# Designing a minibinder against a SiaC family protein

The target is a SiaC family regulatory phosphoprotein domain-containing protein from Cytophagales.

Target sequence: MKSLIIQKGTDTPFVSLNPVNNVFDFKGDSYSQDPNEFYAPIIEWFKEFLPKNSQPITINFHFSYFNTPTYRPMMEILQMLEQHHMERNINLTVNWYANKQDVDMVNDAKFLDSNFEHLNIQILSV

Starting minibinder sequence: MTKEEVRELMGGFGEKFKKAYEADPDFDLDSLDVVAAEFKEEHGVSQEDIDYAHGFVKRFFAEGHVEELFELLARFQ

Structure prediction before any mutation:
Amino acid sequence: MKSLIIQKGTDTPFVSLNPVNNVFDFKGDSYSQDPNEFYAPIIEWFKEFLPKNSQPITINFHFSYFNTPTYRPMMEILQMLEQHHMERNINLTVNWYANKQDVDMVNDAKFLDSNFEHLNIQILSV
Amino acid sequence: MTKEEVRELMGGFGEKFKKAYEADPDFDLDSLDVVAAEFKEEHGVSQEDIDYAHGFVKRFFAEGHVEELFELLARFQ
Repeated sequence: MKSLIIQKGTDTPFVSLNPVNNVFDFKGDSYSQDPNEFYAPIIEWFKEFLPKNSQPITINFHFSYFNTPTYRPMMEILQMLEQHHMERNINLTVNWYANKQDVDMVNDAKFLDSNFEHLNIQILSV
Repeated sequence: MTKEEVRELMGGFGEKFKKAYEADPDFDLDSLDVVAAEFKEEHGVSQEDIDYAHGFVKRFFAEGHVEELFELLARFQ
């Protein structure tokens, strides 16, 4: 399985999906008005990766901002990870790095976290 | 707030918002302010908690993505 690396765009984040060490990073801004095109290859990457995986996963979110259309692909990614954790009993660590004075970014993490019974988003101060 | 508290707050507020939005073709940001004030009074919600719920829904409304919000909140129903 090859790594997926996407450089930061104008309205899209840097993404690094490393299947060698199972560390997945999202960094920067996500405010495309139609994020489906950007996130589709990322979602397809996870669909190929997860059936082959038997090792713990760490996913790190360092968003500076994301718009409301970005919620749908975030939910889909986290749902796939939660299902993988539940079905394969594979340890899943989800880190959300936010400035605690960025109320919107902290609240986004809290809302996302509230949708999942079998994962927990750790909100970490930057 | 705990996960359960967020679910309860957003489930309840989301339902009140949805009913008001669907009932009023002229629904605007002033209408949303009224929904928030009524929900706070009816449910004894703190100012901090209603500000969270109000602000969250306002982002979706202002960005024109109310149907996406309804899909997200349906998970709490």

All the structures and binding effects described here are predicted by computation, not measured.

1. The binder swap K3H is predicted to impair binding. In helix 1, K3 forms a salt bridge with target D113 and hydrogen bonds to N120 and the backbone of F116 and L119. Histidine bonds to D113 and F116 but gives up the rest, probably because it is shorter and mostly uncharged. The starting design remains the incumbent, the best so far and the base for the next mutant.

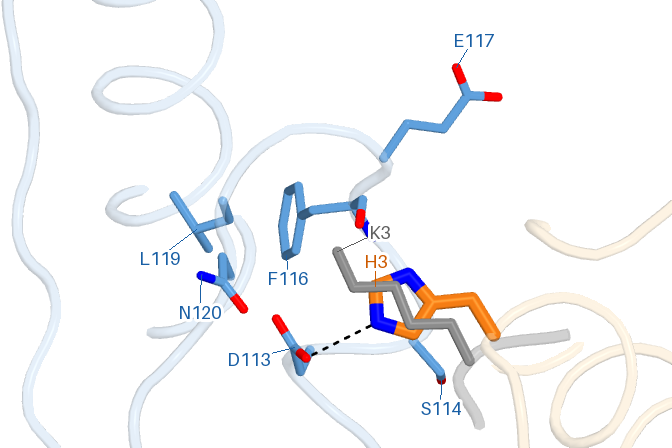
K3H, with the old side chain in gray, the new one in orange, and target residues including D113, F116, L119 and N120 in blue. In every panel, a dashed line is a polar contact in that particular model; a bond that most other predictions lack is treated as absent in the text.

2. F60V+R75Y is predicted to bind more weakly than the incumbent. Binder F60, in helix 3, rests against target T68 and Y71, whereas valine only grazes T68. In helix 4, binder R75 lies against target M75 and hydrogen bonds to N115, and tyrosine does neither. New contacts appear elsewhere but apparently do not compensate, and either swap could be responsible.

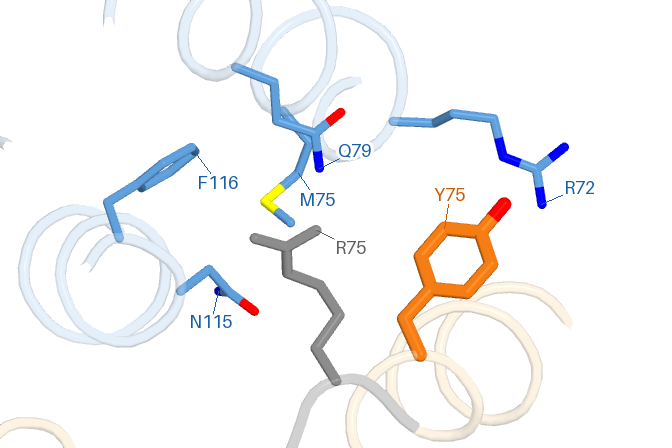
R75Y beside target R72, M75 and N115.

3. E68Q+F76T, both in helix 4, is predicted to be neutral, so the incumbent stays. Binder position 68 only skims target T68 and P69 with either side chain. Binder F76 sits against target F111, S114 and N115, and threonine surrenders nearly all of that. The contacts do not explain why this loss goes unpunished.

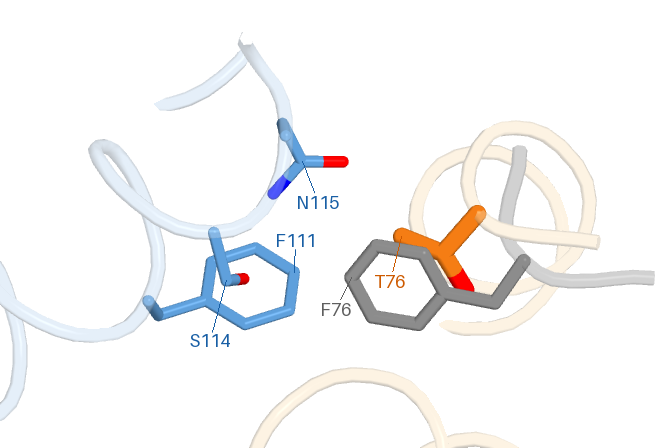
F76T with target F111, S114 and N115.

4. R7L is predicted to be damaging. Binder R7, in helix 1, leans on target S114 and donates a hydrogen bond to its backbone. Leucine keeps the packing, but its side chain has no donor, which may account for the result. Binder R75 also loses its bond to the backbone of target N115.

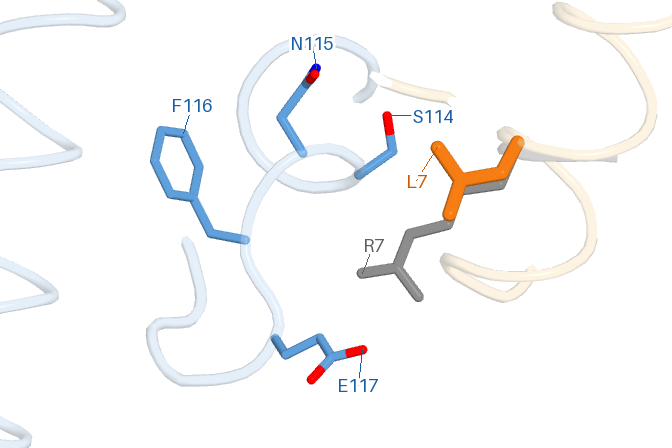
R7L next to the target stretch from S114 to E117.

5. Y52F is predicted to improve binding. In helix 3, binder Y52 contacts only target N107, while phenylalanine also settles against K110 and F111. Removing the hydroxyl plausibly lets the ring sit more comfortably by the lysine's hydrocarbon stem and the neighboring aromatic ring. This mutant becomes the incumbent.

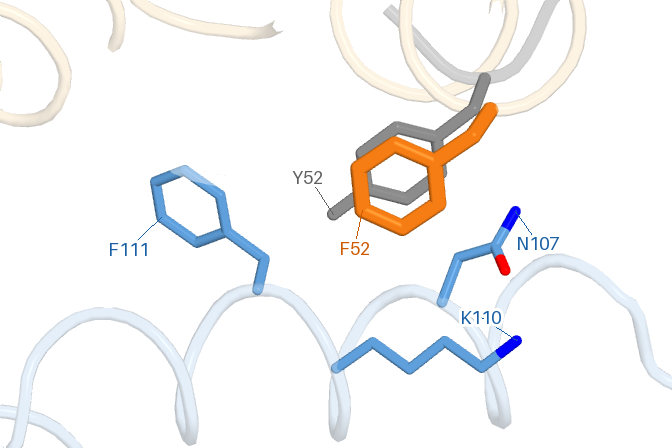
Y52F with target N107, K110 and F111.

6. E68Q+L72M is predicted to be tolerated, with no gain, and is not kept. Binder Q68 picks up a hydrogen bond to the backbone of target T68. Methionine at binder position 72 covers target Y71 and F111 as leucine does, although binder R75 loses touch with target M75. One medium-sized hydrophobic side chain seems able to stand in for another here.

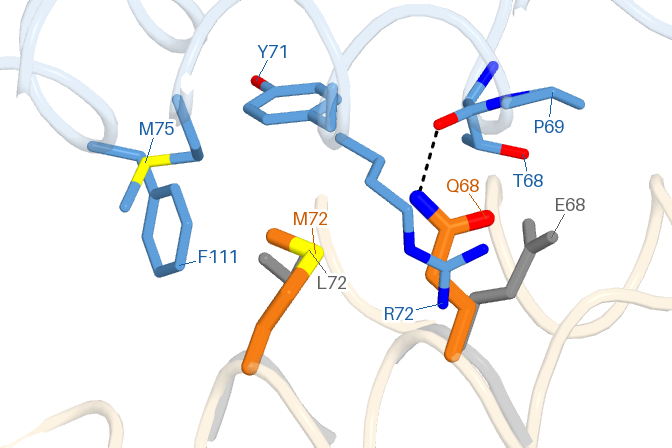
E68Q+L72M among target T68, Y71, M75 and F111.

7. For M10H+F52R, the predicted effect is deleterious. Binder position 10, in helix 1, touches target F111 before and after. Arginine at binder position 52 gains a hydrogen bond to target N107, but gives up the packing against K110 and F111 and brings its positive charge close to that of K110. Repulsion and lost packing are likely causes, though M10H may contribute.

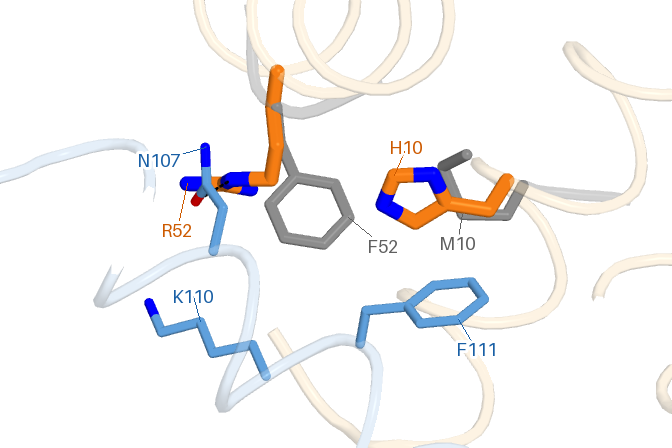
M10H+F52R near target N107, K110 and F111.

8. With R59H, the design is predicted to bind more weakly. From helix 3, binder R59 makes a salt bridge with target D108, hydrogen bonds to the backbone of F66 and lies against D104. Histidine trades all this for a bond to target Y65 and contact with T68. Leaving the acidic D108 without its partner may be what hurts.

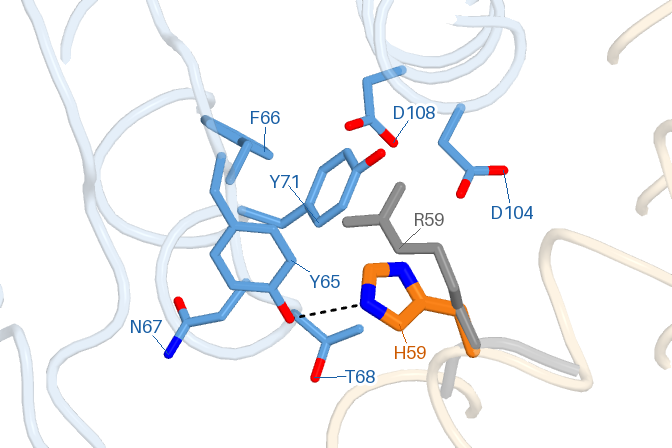
R59H with target Y65, F66, T68, D104 and D108.

9. F52H+E63Q is predicted to be strongly damaging. Like arginine, histidine at binder position 52 bonds to target N107 but no longer rests on K110 and F111. Further along helix 3, binder Q63 preserves the hydrogen bonds to target Y65 and T68, while losing the negative charge and the contact with N67. Binder L73 also parts from target F111. The result fits a nonpolar preference at position 52, but the swaps cannot be separated.

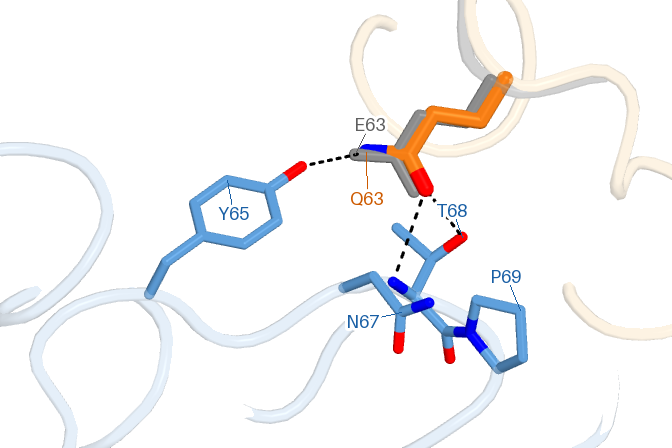
E63Q beside target Y65, N67, T68 and P69.

10. K3Y is predicted to impair binding severely. The tyrosine lies against target S114, F116 and E117, but the salt bridge to D113 and the lysine's hydrogen bonds are gone. Together with K3H, this suggests that the site needs a positive group able to bond to several nearby oxygens, and that ring packing is a poor substitute.

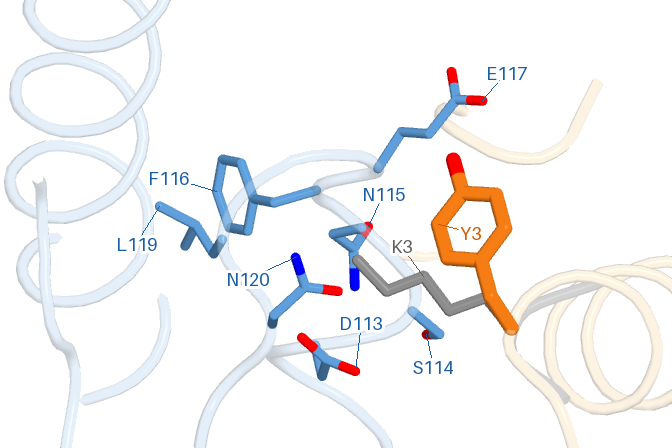
K3Y with target D113, S114, F116, E117 and N120.

11. R59K is predicted to be neutral. Lysine retains the salt bridge with target D108 and the bond to the F66 backbone, while its packing moves from D104 to T68. Unlike histidine, it has the length and charge to imitate arginine, which probably explains the difference. The incumbent keeps R59.

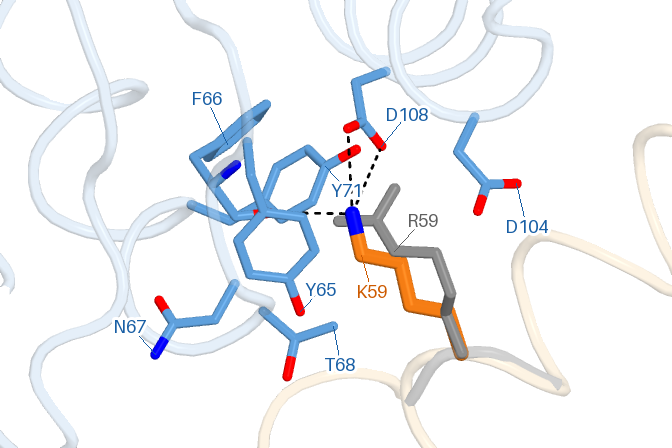
R59K near target F66, T68, D104 and D108.

12. F60H+H65Y is predicted to be advantageous. Histidine at binder position 60 keeps a ring against target T68 and Y71 and adds hydrogen bonds to T68 and D108. In the loop after helix 3, the binder's new Y65 covers target T68 as well as P69. Binder E63 and L73 lose some packing. Better polar matching, broader loop contact or both could explain the gain, and the pair enters the incumbent together.

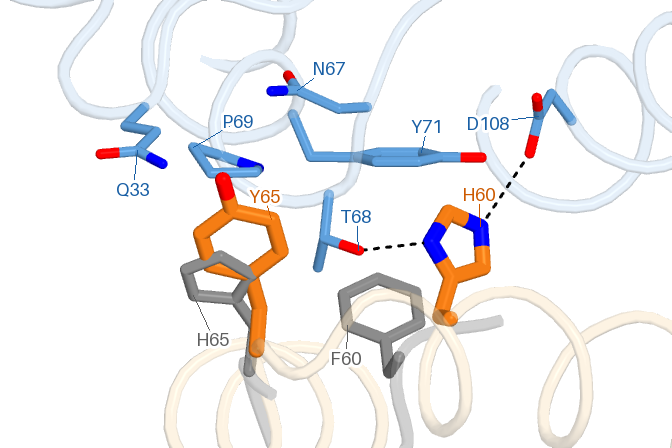
F60H+H65Y among target T68, P69, Y71 and D108.

13. R59I is predicted to be tolerated, but brings no gain and is not carried forward. Isoleucine touches only target D104, giving up the D108 salt bridge and the bond to the F66 backbone. Why would that loss matter for R59H and not here? One possibility is that binder H60 now gives D108 another partner, but the comparison changes both the side chain and its surroundings.

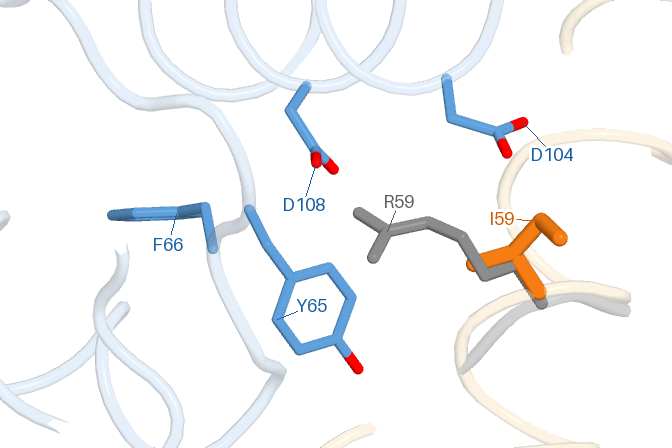
R59I with target F66, D104 and D108.

14. The E63D mutant is predicted to bind more tightly and takes over as the incumbent. Aspartate makes the same contacts as glutamate, bonding to target Y65 and to the side chain and backbone of T68 while touching N67. Elsewhere, binder F56 gains contact with target D108, and binder L72 with target M75. The shorter acid may let the surfaces fit more closely.

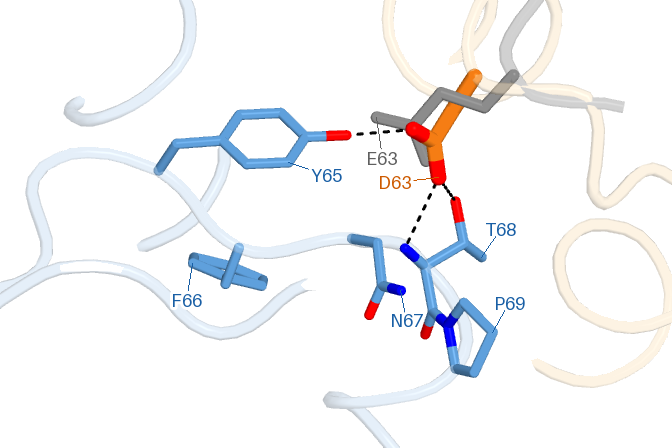
E63D beside target Y65, N67 and T68.

15. R7A+F56L is predicted to be deleterious. In the incumbent, binder R7 forms a salt bridge with target E117 as well as its bond to the S114 backbone, and alanine can make neither. In helix 3, leucine at binder position 56 keeps contact with target D108 and F111 but does not reach Y71. Either loss could outweigh the gains elsewhere, which include a salt bridge from binder E71 to target R72.

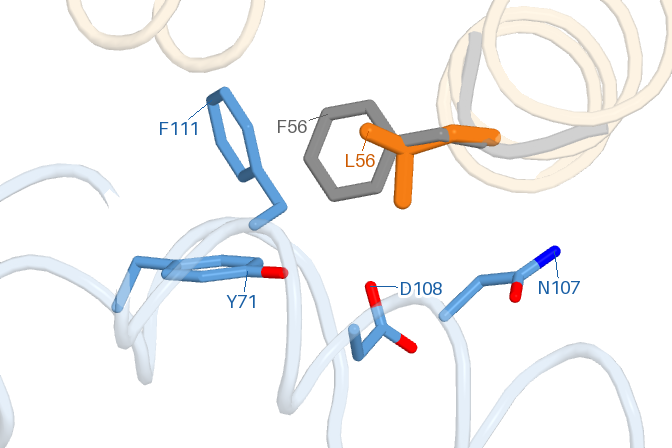
F56L with target Y71, D108 and F111.

16. R7A+L69G is predicted to bind far more weakly. Alanine again removes the polar links to target S114 and E117. Binder position 69 has little contact with the target before or after, but glycine may destabilize helix 4 or its packing within the binder. Consistent with that, binder D63 loses its hold on target N67 and the T68 backbone. Neither swap is tested alone, so their shares are uncertain.

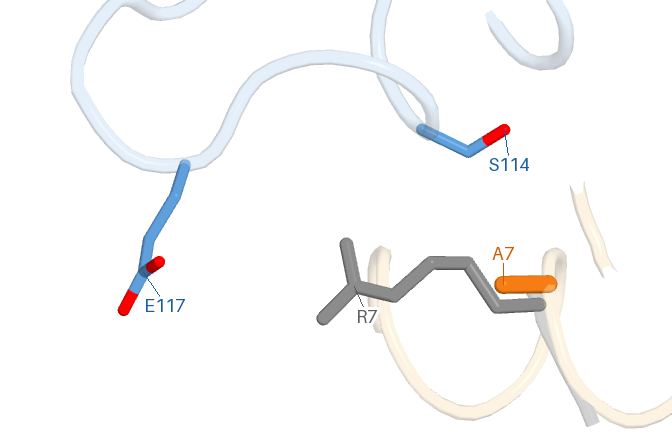
R7A near target S114 and E117.

17. R7Y is predicted to be highly deleterious. Tyrosine only brushes target S114, with no backbone hydrogen bond and no salt bridge to E117. Binder F56, L72 and F76 also lose some packing. Leucine, alanine and tyrosine all lack arginine's long, charged reach, and the bulky ring may additionally disturb how the binder sits.

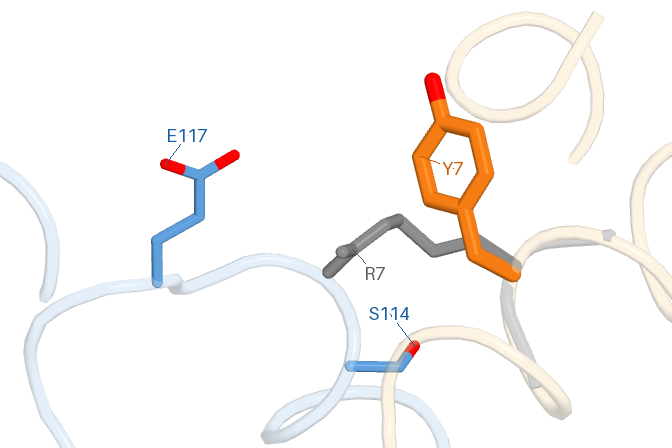
R7Y beside target S114 and E117.

The best design overall is mutant 14, which carries Y52F+F60H+E63D+H65Y. It is predicted to bind far more tightly than the starting design, and its interface is modelled with confidence.

Final sequence: MTKEEVRELMGGFGEKFKKAYEADPDFDLDSLDVVAAEFKEEHGVSQEDIDFAHGFVKRHFADGYVEELFELLARFQ

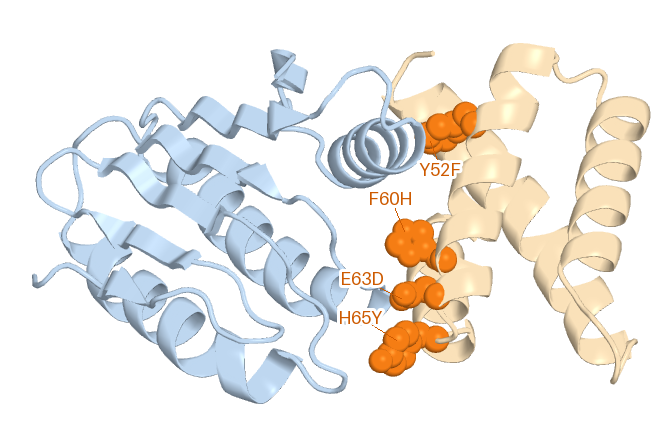
The whole final complex, with the target in pale blue, the binder in pale orange and the side chains that differ from the start as orange spheres.

So what does this target want from a binder? In helix 1, the predictions favor long, positive side chains: K3 for target D113 and the nearby loop, and R7 for the target's S114 backbone and E117. Around target Y71 and F111 they favor hydrophobic cover, supplied by binder M10, F52, F56 and L72. Phenylalanine is preferred to tyrosine at position 52, while paired swaps suggest room for methionine at 72 and a smaller residue at 76.

Near target Y65, T68 and D108, the predictions favor compact hydrogen-bonding side chains. Aspartate is preferred to glutamate at binder position 63, and binder H60 and Y65 are favored as a pair. Binder position 59 accepts arginine or lysine, and also isoleucine when tested with H60 present.

The predictions argue against replacing binder K3 or R7 with uncharged residues, and against histidine at 59, at least alongside F60. With less certainty, because these swaps come in pairs, they also discourage polar or positive residues at 52, smaller nonaromatic residues at 56 and 60, and glycine at 69 in helix 4.